Biochemist: This site poses a double chemical problem: a strand whose backbone offers hydrogen bonds, and beside it an aromatic surface bordered by charged side chains. The target is a bacterial relaxase/mobilization nuclease domain-containing protein.

Its sequence is: MANIKFIAVSRSLSGILDYVTNREKTVERLISGVNCVAQTAQDEFEAVKKQFHKTDGRSYYHIVQAFAPDDPLDFDTAHEIGLKFAKYFKGYQCVVVTHMNTAHIHNHIIMNSVNFKNGQKFHQSAREMQQAK

The starting design, a 68-residue minibinder, is: QRERERERERERKKELIIPITEPYGKAMEKFQKAMLEALDEAGDDAPVEVRMKLGPNAPPDVLEILRQ

The predicted pose of the binder on its target:
Amino acid sequence: MANIKFIAVSRSLSGILDYVTNREKTVERLISGVNCVAQTAQDEFEAVKKQFHKTDGRSYYHIVQAFAPDDPLDFDTAHEIGLKFAKYFKGYQCVVVTHMNTAHIHNHIIMNSVNFKNGQKFHQSAREMQQAK
Amino acid sequence: QRERERERERERKKELIIPITEPYGKAMEKFQKAMLEALDEAGDDAPVEVRMKLGPNAPPDVLEILRQ
């Protein structure tokens, strides 16, 4: 059974990216970008926000997929599951990282809060909606 | 006095249990709806956590569903 968590907190984009890409927990082939290059994702996410003038509010969203410890799942298959999950959110850049350093496999997905095609926020608050006009 | 711990617990938890018989697209629609509702309820700066548990059929079934 997989347990998937969606988490939104006030933490810097650079901080979460440094945390999830820590090489004590993962390797290069298990770090991927969706609609971006993983190694430059911070700059690419920020550029999209600046392009559409949406640099305030929540900077990203964090999704954790946790797989059971007795699942016959290898790391590469787990990573493909993470990529498919991230690709559901059309028009958003994501970084997908698979962690190998625990009793069970985890995927971390960091998703930009602003759509790169049209600048639509994943979630626009009532306050932001009022301020838009 | 220890209201901070209880407040964090109250703010953190929504849980969906989605049966394995549900198509992947429908499951993801329900998850995204739950995400957006939790964000609406929490406001701009409050922590949000929403959980989705896939049904009892574990990773081999998940991989096949995701290949759809």
């Amino acid at each position: 059974m997989a347990n998937i968590k969606f988490i939104a907190v006030s933490r810097s984009l650079s901080g979460i990216l440094d945390y999830v890409t820590n090489r004590e927990k993962t390797v290069e082939r298990l770090i991927s970008g969706v609609n971006c290059v993983a190694q430059t994702a911070q700059d690419e996410f920020e550029a999209v926000k600046k392009q559409f003038h949406k640099t305030d509010g929540r900077s990203y969203y964090h999704i954790v997929q946790a797989f059971a410890p007795d699942d016959p799942l290898d790391f590469d298959t787990a990573h493909e599951i993470g990529l498919k999950f991230a690709k559901y959110f059309k028009g958003y850049q994501c970084v997908v990282v698979t962690h190998m350093n625990t009793a069970h496999i985890h995927n971390h997905i960091i998703m930009n809060s602003v759509n790169f095609k049209n600048g639509q926020k994943f979630h626009q608050s009532a306050r932001e909606m009022q301020q838009a006009k | 006095q220890r209201e901070r711990e209880r407040e964090r617990e109250r703010e953190r938890k929504k849980e969906l249990i989605i049966p394995i018989t549900e198509p992947y697209g429908k499951a993801m629609e329900k998850f995204q709806k739950a995400m957006l509702e939790a964000l609406d309820e929490a406001g701009d700066d409050a922590p949000v956590e929403v959980r989705m548990k896939l049904g009892p059929n574990a990773p081999p079934d998940v991989l096949e569903i995701l290949r759809q």

How do the two meet?

Structural biologist: Every structure and outcome here is computed, with nothing measured in a lab. The binder's second strand pairs with a target strand, V48, V50 and M52 making backbone hydrogen bonds to target A8, F6 and I4. Its second helix lays M28, F31, M35, L36 and L39 across a surface that includes target F6, F85, F89 and F122.

Biochemist: Each round alters the running best, initially that design. What comes of L39→G + D44→E + A46→I?

Structural biologist: It ranks far worse, and no reliable complex emerges. Binder L39 originally rests against target F6, R58, Y61 and H123, while the loop backbone at D44 and A46 hydrogen-bonds to target R58. Glycine removes a nonpolar side chain and tends to loosen helices, a plausible cause, though the loop changes may contribute.

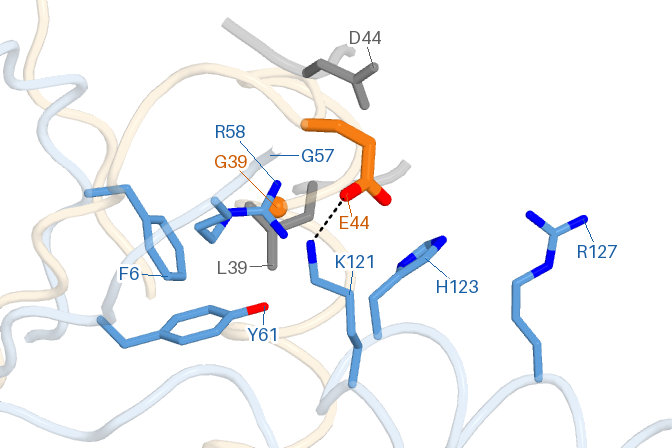
L39→G and D44→E near target F6, R58, Y61 and H123, with old side chains gray, new ones orange and target residues blue. The close-ups each come from a single predicted structure, whose polar contacts are dashed; the text follows the consensus of the predictions, so the two can differ.

Biochemist: What about Y24→I, in the second helix?

Structural biologist: That is expected to hurt. The tyrosine lies against target K84, whereas the shorter isoleucine finds no lasting partner, and the binder shifts position. The starting design stays.

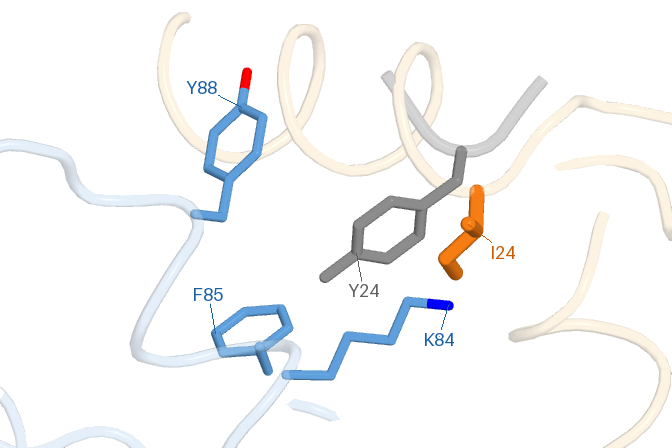
Y24→I beside target K84, F85 and Y88.

Biochemist: And Q32→K + M35→I + R51→T + L54→P?

Structural biologist: This is a far better predicted binder and becomes the running best. On the strand, R51 holds a positive charge near target K5; threonine removes it and contacts target N3 and K5. Binder E49 gains a salt bridge to that lysine, so relieved repulsion is an attractive explanation, although no change is isolated.

On the helix, K32 still meets target F122, and I35 keeps target F6 and F122 but not F89. P54, lacking an amide hydrogen, gives up the backbone pairing with target A2. Some aromatic packing is lost elsewhere, but in the third helix E64 gains a salt bridge to target K84 and I65 a backbone hydrogen bond to target Q65.

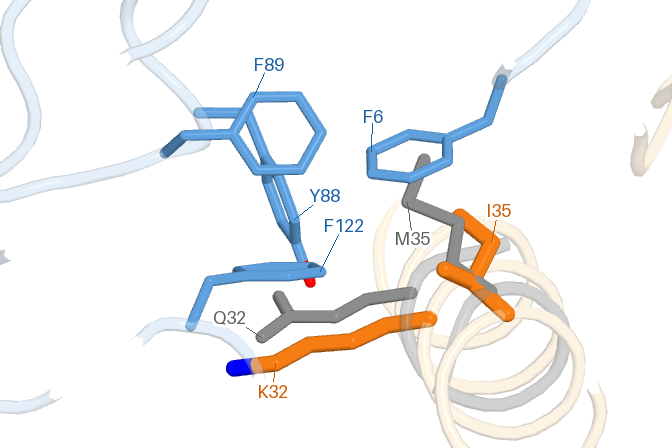
M35→I and Q32→K among target F6, Y88, F89 and F122.

Biochemist: How does F31→L fare?

Structural biologist: It ranks worse. The helix's phenylalanine covers target I4 and F6, while leucine meets target F85 instead, and the new polar contacts of binder E64 and I65 disappear. The ring's reach toward the target strand probably helps seat the binder, and F31 stays.

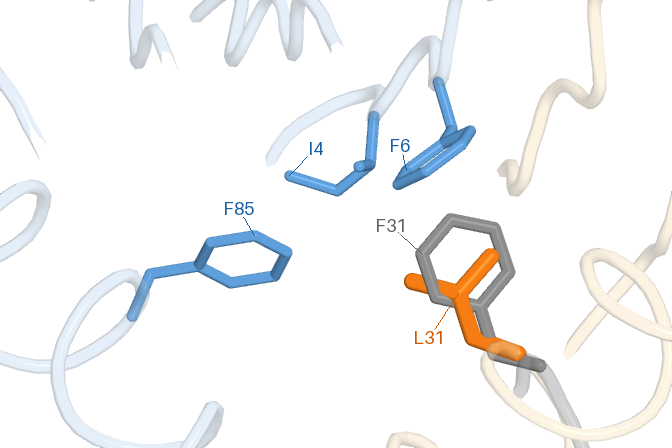
F31→L with target I4, F6 and F85.

Biochemist: What does K32→R do?

Structural biologist: It is predicted to be tolerated, without gain, so lysine remains. Both side chains are long and positive, and both lean on target F122.

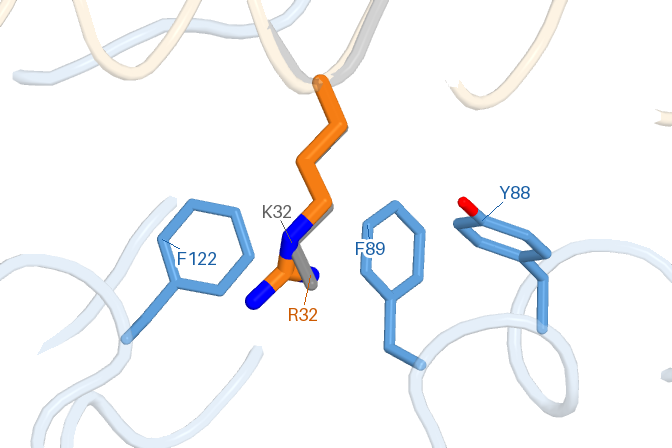
K32→R near target Y88, F89 and F122.

Biochemist: And M28→Y + D44→H + E64→M?

Structural biologist: Together they are predicted to be severely damaging, leaving the binder's placement uncertain. In the running best, M28 nestles against target F85 and Y88, while D44 and E64 pair with target R127 and K84. A rigid tyrosine may fit poorly where methionine can bend, and both acidic groups go too, so the cause is unresolved.

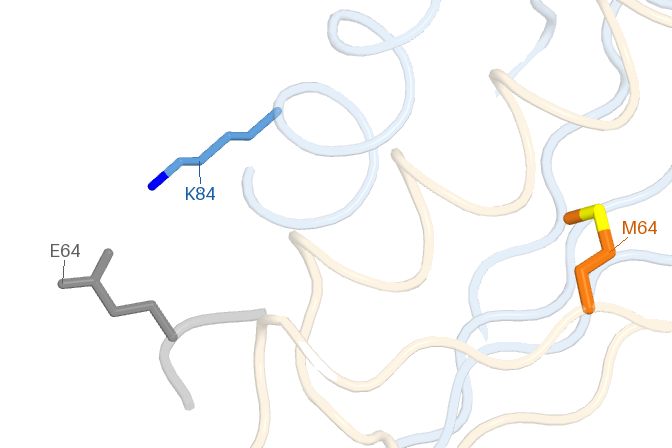
E64→M beside target K84, with the variant laid onto the earlier design's pose.

Biochemist: What does Y24→I do in the current running best?

Structural biologist: Here it is expected to help, and it is carried forward. In this background the tyrosine only grazes target F85 and Y88, whereas isoleucine settles against Y88. Binder M28 and F31 regain target F89 and F85, respectively, and K32 leaves target F122 to hydrogen-bond with the backbone of target Y88. The same change ranks worse in the starting design, perhaps because there the tyrosine has a real contact to lose and isoleucine finds none.

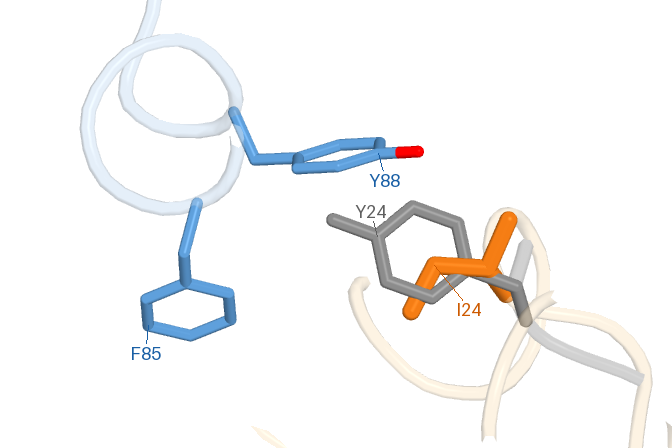
Y24→I with target F85 and Y88.

Biochemist: How about V48→L + V50→F + L66→M?

Structural biologist: That set ranks far worse. Strand positions 48 and 50 keep their backbone bonds, F50 adds packing against target F6, and M66 still touches target N3 and I4. However, helix residues F31, I35 and L39 lose target F85, F122 and R58, respectively. Bulkier strand side chains may be displacing the helix.

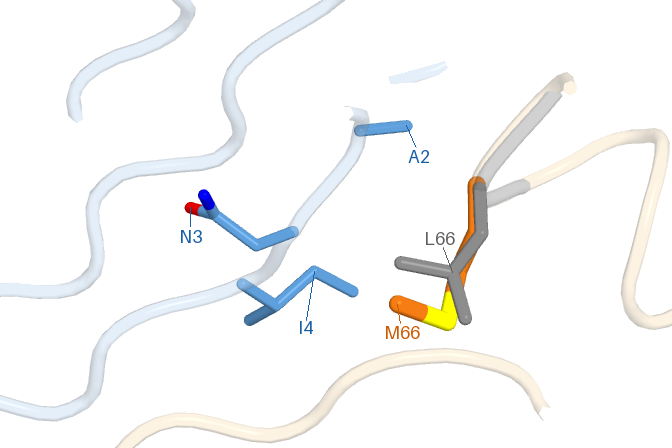
L66→M near target A2, N3 and I4.

Biochemist: What happens with D44→P, in the loop?

Structural biologist: The rank is about the same, and aspartate stays. Proline gives up a hydrogen bond to target S125 and the salt bridge to target R127, but preserves the backbone bond to target R58. Those side-chain interactions appear dispensable, perhaps because water competes for them.

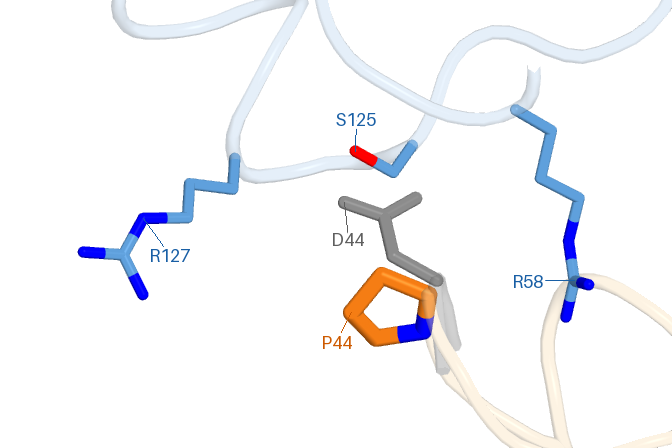
D44→P with target R58, S125 and R127.

Biochemist: And L39→I?

Structural biologist: It is predicted to be neutral and is not adopted in this round. Isoleucine keeps target H123 and trades target R58 and Y61 for A8, while binder D44 loses its bond to target S125 and E49 its salt bridge. Either aliphatic shape seems to serve.

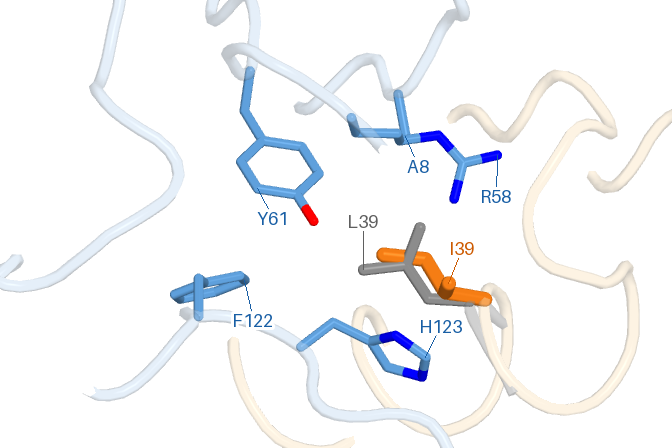
L39→I among target A8, R58, Y61 and H123.

Biochemist: What of R12→K + D44→P + E49→K?

Structural biologist: The combination ranks about level, so the running best stands. Position 12, in the first helix, has no persistent target contact either way, and P44 again holds target R58 through its backbone. K49 loses the salt bridge but lies along target K5 and I7. A positive charge near target K5 therefore need not be costly, which tempers the repulsion argument for position 51.

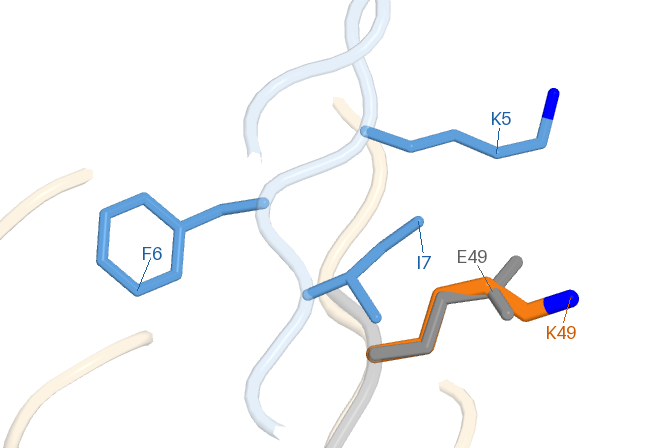
E49→K beside target K5, F6 and I7.

Biochemist: How does L36→M + D44→E + V48→D + L66→N turn out?

Structural biologist: It is predicted to destabilize the complex greatly, with no dependable arrangement to inspect. Beforehand, L36 contacts target F122 and H123, V48 pairs with target A8, and L66 lies against target N3 and I4. Aspartate is a poor strand former and asparagine sacrifices nonpolar surface; either could matter, as could the milder changes at 36 and 44.

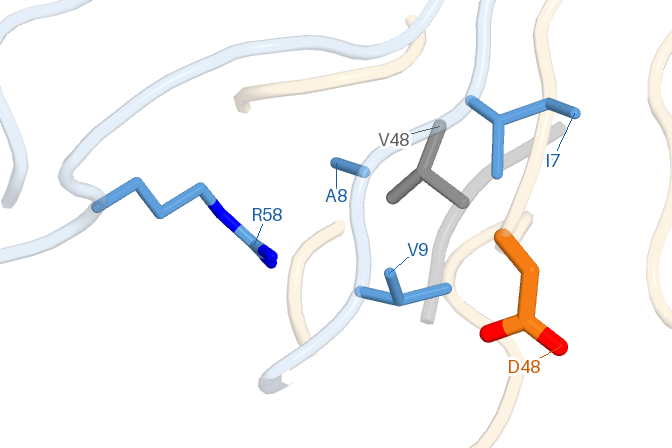
V48→D near target I7, A8, V9 and R58, with the variant laid onto the earlier design's pose.

Biochemist: And T21→D + L39→I + I65→F?

Structural biologist: These are predicted to be advantageous, and all enter the running best. In the third helix, F65 retains the backbone bond to target Q65 and extends the packing from target K84 and F85 to I81 and Y88 as well. Loop position 21 stays out of steady contact, and L39→I alone is neutral, so the ring filling a largely hydrophobic patch is the likeliest explanation, though it is not tested separately.

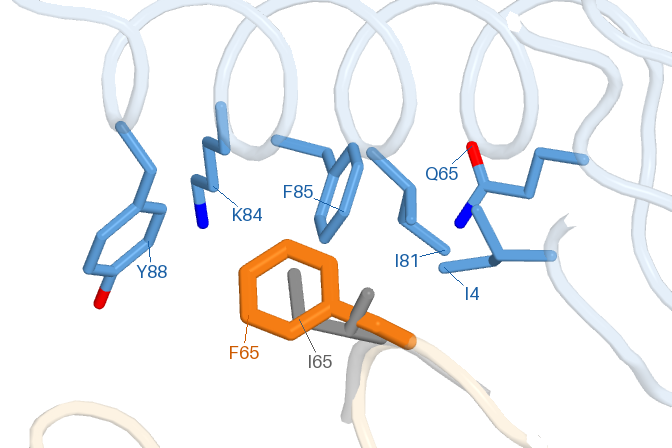
I65→F among target Q65, I81, K84, F85 and Y88.

Biochemist: What does D40→E bring?

Structural biologist: No appreciable change in rank, so D40 remains. The longer glutamate keeps the helix's hydrogen bond to target H123, also rests against that residue, and reaches the backbone of target A126. The added contacts do not translate into a predicted gain.

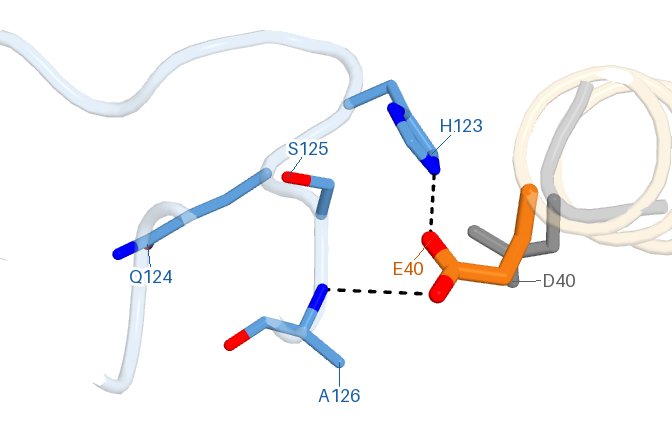
D40→E with target H123, S125 and A126.

Biochemist: What about D45→G + A46→K + P47→A + R67→I?

Structural biologist: The result is a much poorer predicted binder that cannot be placed with confidence. Binder R67, near the chain's end, lies against target F67, D71 and L73 and forms a salt bridge with D71, which isoleucine cannot do. D45 and P47 only brush the target, but replacing them may loosen the loop, and K46 could bring a positive charge near target R58. Any of these might contribute.

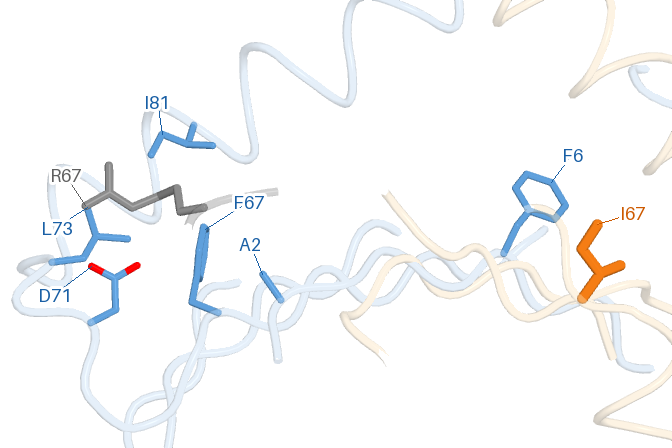
R67→I near target F67, D71 and L73, with the variant laid onto the earlier design's pose.

Biochemist: And E49→D + M52→G + F65→Y?

Structural biologist: They are expected to hurt badly, and the modelled geometry is unreliable. In the running best, E49 touches target K5, and M52 both pairs with target I4 and packs against I4 and F85. Glycine removes that packing and, like aspartate, may weaken the strand. Tyrosine at 65 might also bury a hydroxyl without a partner.

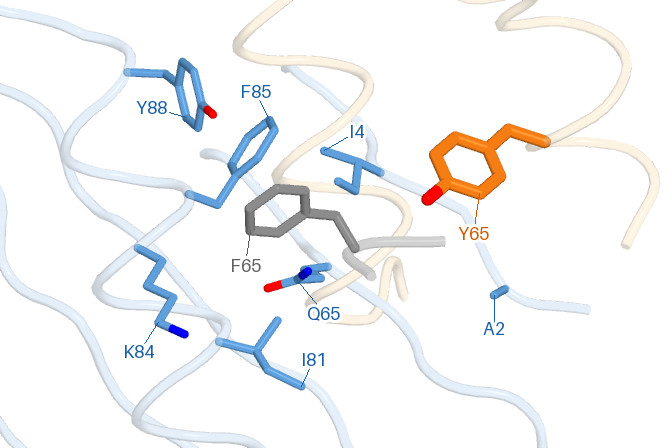
F65→Y among target I81, K84, F85 and Y88, with the variant laid onto the earlier design's pose.

Biochemist: How does I24→V + D44→S + L66→M + R67→A compare?

Structural biologist: It ranks far worse. V24 keeps target Y88 and M66 keeps target I4, but S44 scarcely reaches target R58, and A67 loses the arginine's packing and salt bridge, merely skimming target D71. Binder F65 also loses target I81. Truncating R67 is a reasonable suspect, as is losing the backbone bond at 44 that proline preserves.

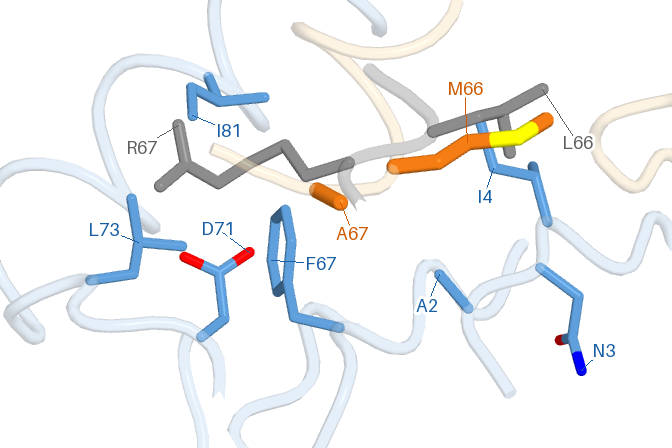
R67→A and L66→M near target A2, I4, F67, D71 and L73.

Biochemist: What follows from L36→F + P47→K + M52→Y?

Structural biologist: The set is predicted to be strongly damaging. F36 retains target F122 and H123, and K47 meets target V9. Y52 maintains the backbone pairing but loses methionine's packing against target I4 and F85, while K32 loses its bond to target Y88. A flexible side chain may suit position 52 better than a ring, though its share is uncertain.

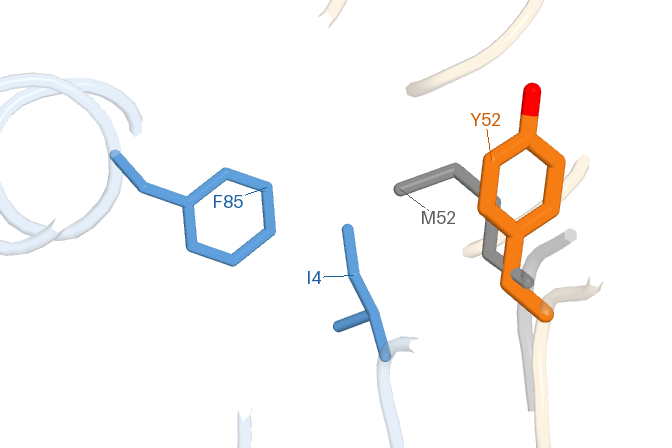
M52→Y beside target I4 and F85.

Biochemist: And M28→I + D45→I + V50→F?

Structural biologist: These are predicted to destabilize the complex markedly. I28 keeps target Y88 and F89 but misses F85, I45 finds no steady partner, and F50 still pairs with target F6. Helix contacts rearrange, with F31 losing target I4 and K32 moving from target Y88 and F89 to F122. Both rounds containing V50→F fare poorly, which suggests crowding without isolating it.

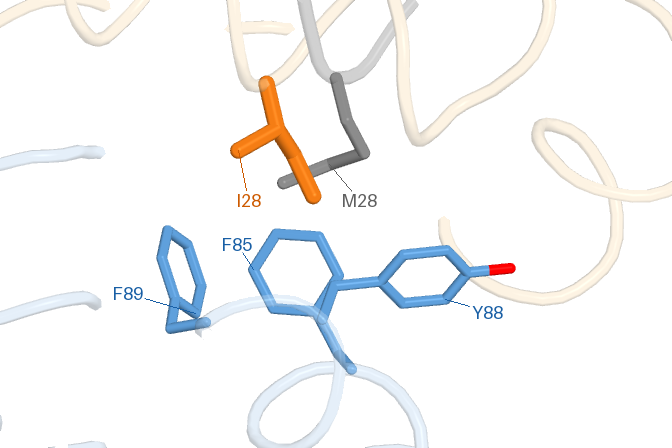
M28→I with target F85, Y88 and F89.

Biochemist: Which design is best overall?

Structural biologist: The one carrying T21→D + Y24→I + Q32→K + M35→I + L39→I + R51→T + L54→P + I65→F. It ranks far better than the start, with a confidently predicted interface.

Its sequence is: QRERERERERERKKELIIPIDEPIGKAMEKFKKAILEAIDEAGDDAPVEVTMKPGPNAPPDVLEFLRQ

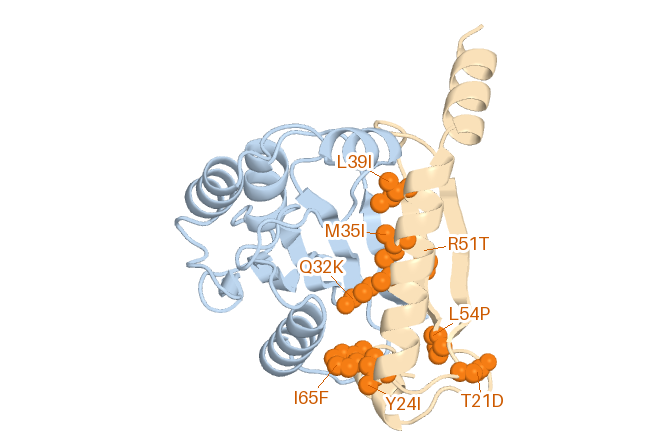
The whole final complex, with the target pale blue, the binder pale orange and side chains that differ from the start as orange spheres.

Biochemist: So what does this target want from a binder?

Structural biologist: The predictions favor a strand paired with target I4, F6 and A8, carrying compact valines at binder positions 48 and 50, a small neutral residue at 51 and methionine at 52. Alongside it, they favor a helix covering the target's aromatics with flexible M28, aromatic F31 and aliphatic side chains at 24, 35, 36 and 39, the choice at 24 depending on context. Near the binder's end, they favor phenylalanine at 65 against target I81, F85 and Y88, and arginine at 67 beside target D71.

Binder positions 32, 40, 44 and 49 allow some variation, and the tolerated variants keep the loop's backbone hold on target R58. Replacing F31 with leucine is disfavored on its own. The other warnings come from combined changes: avoid glycine at 39 or 52, bulky rings at 50 or 52, aspartate at 48, and losing the arginine at 67.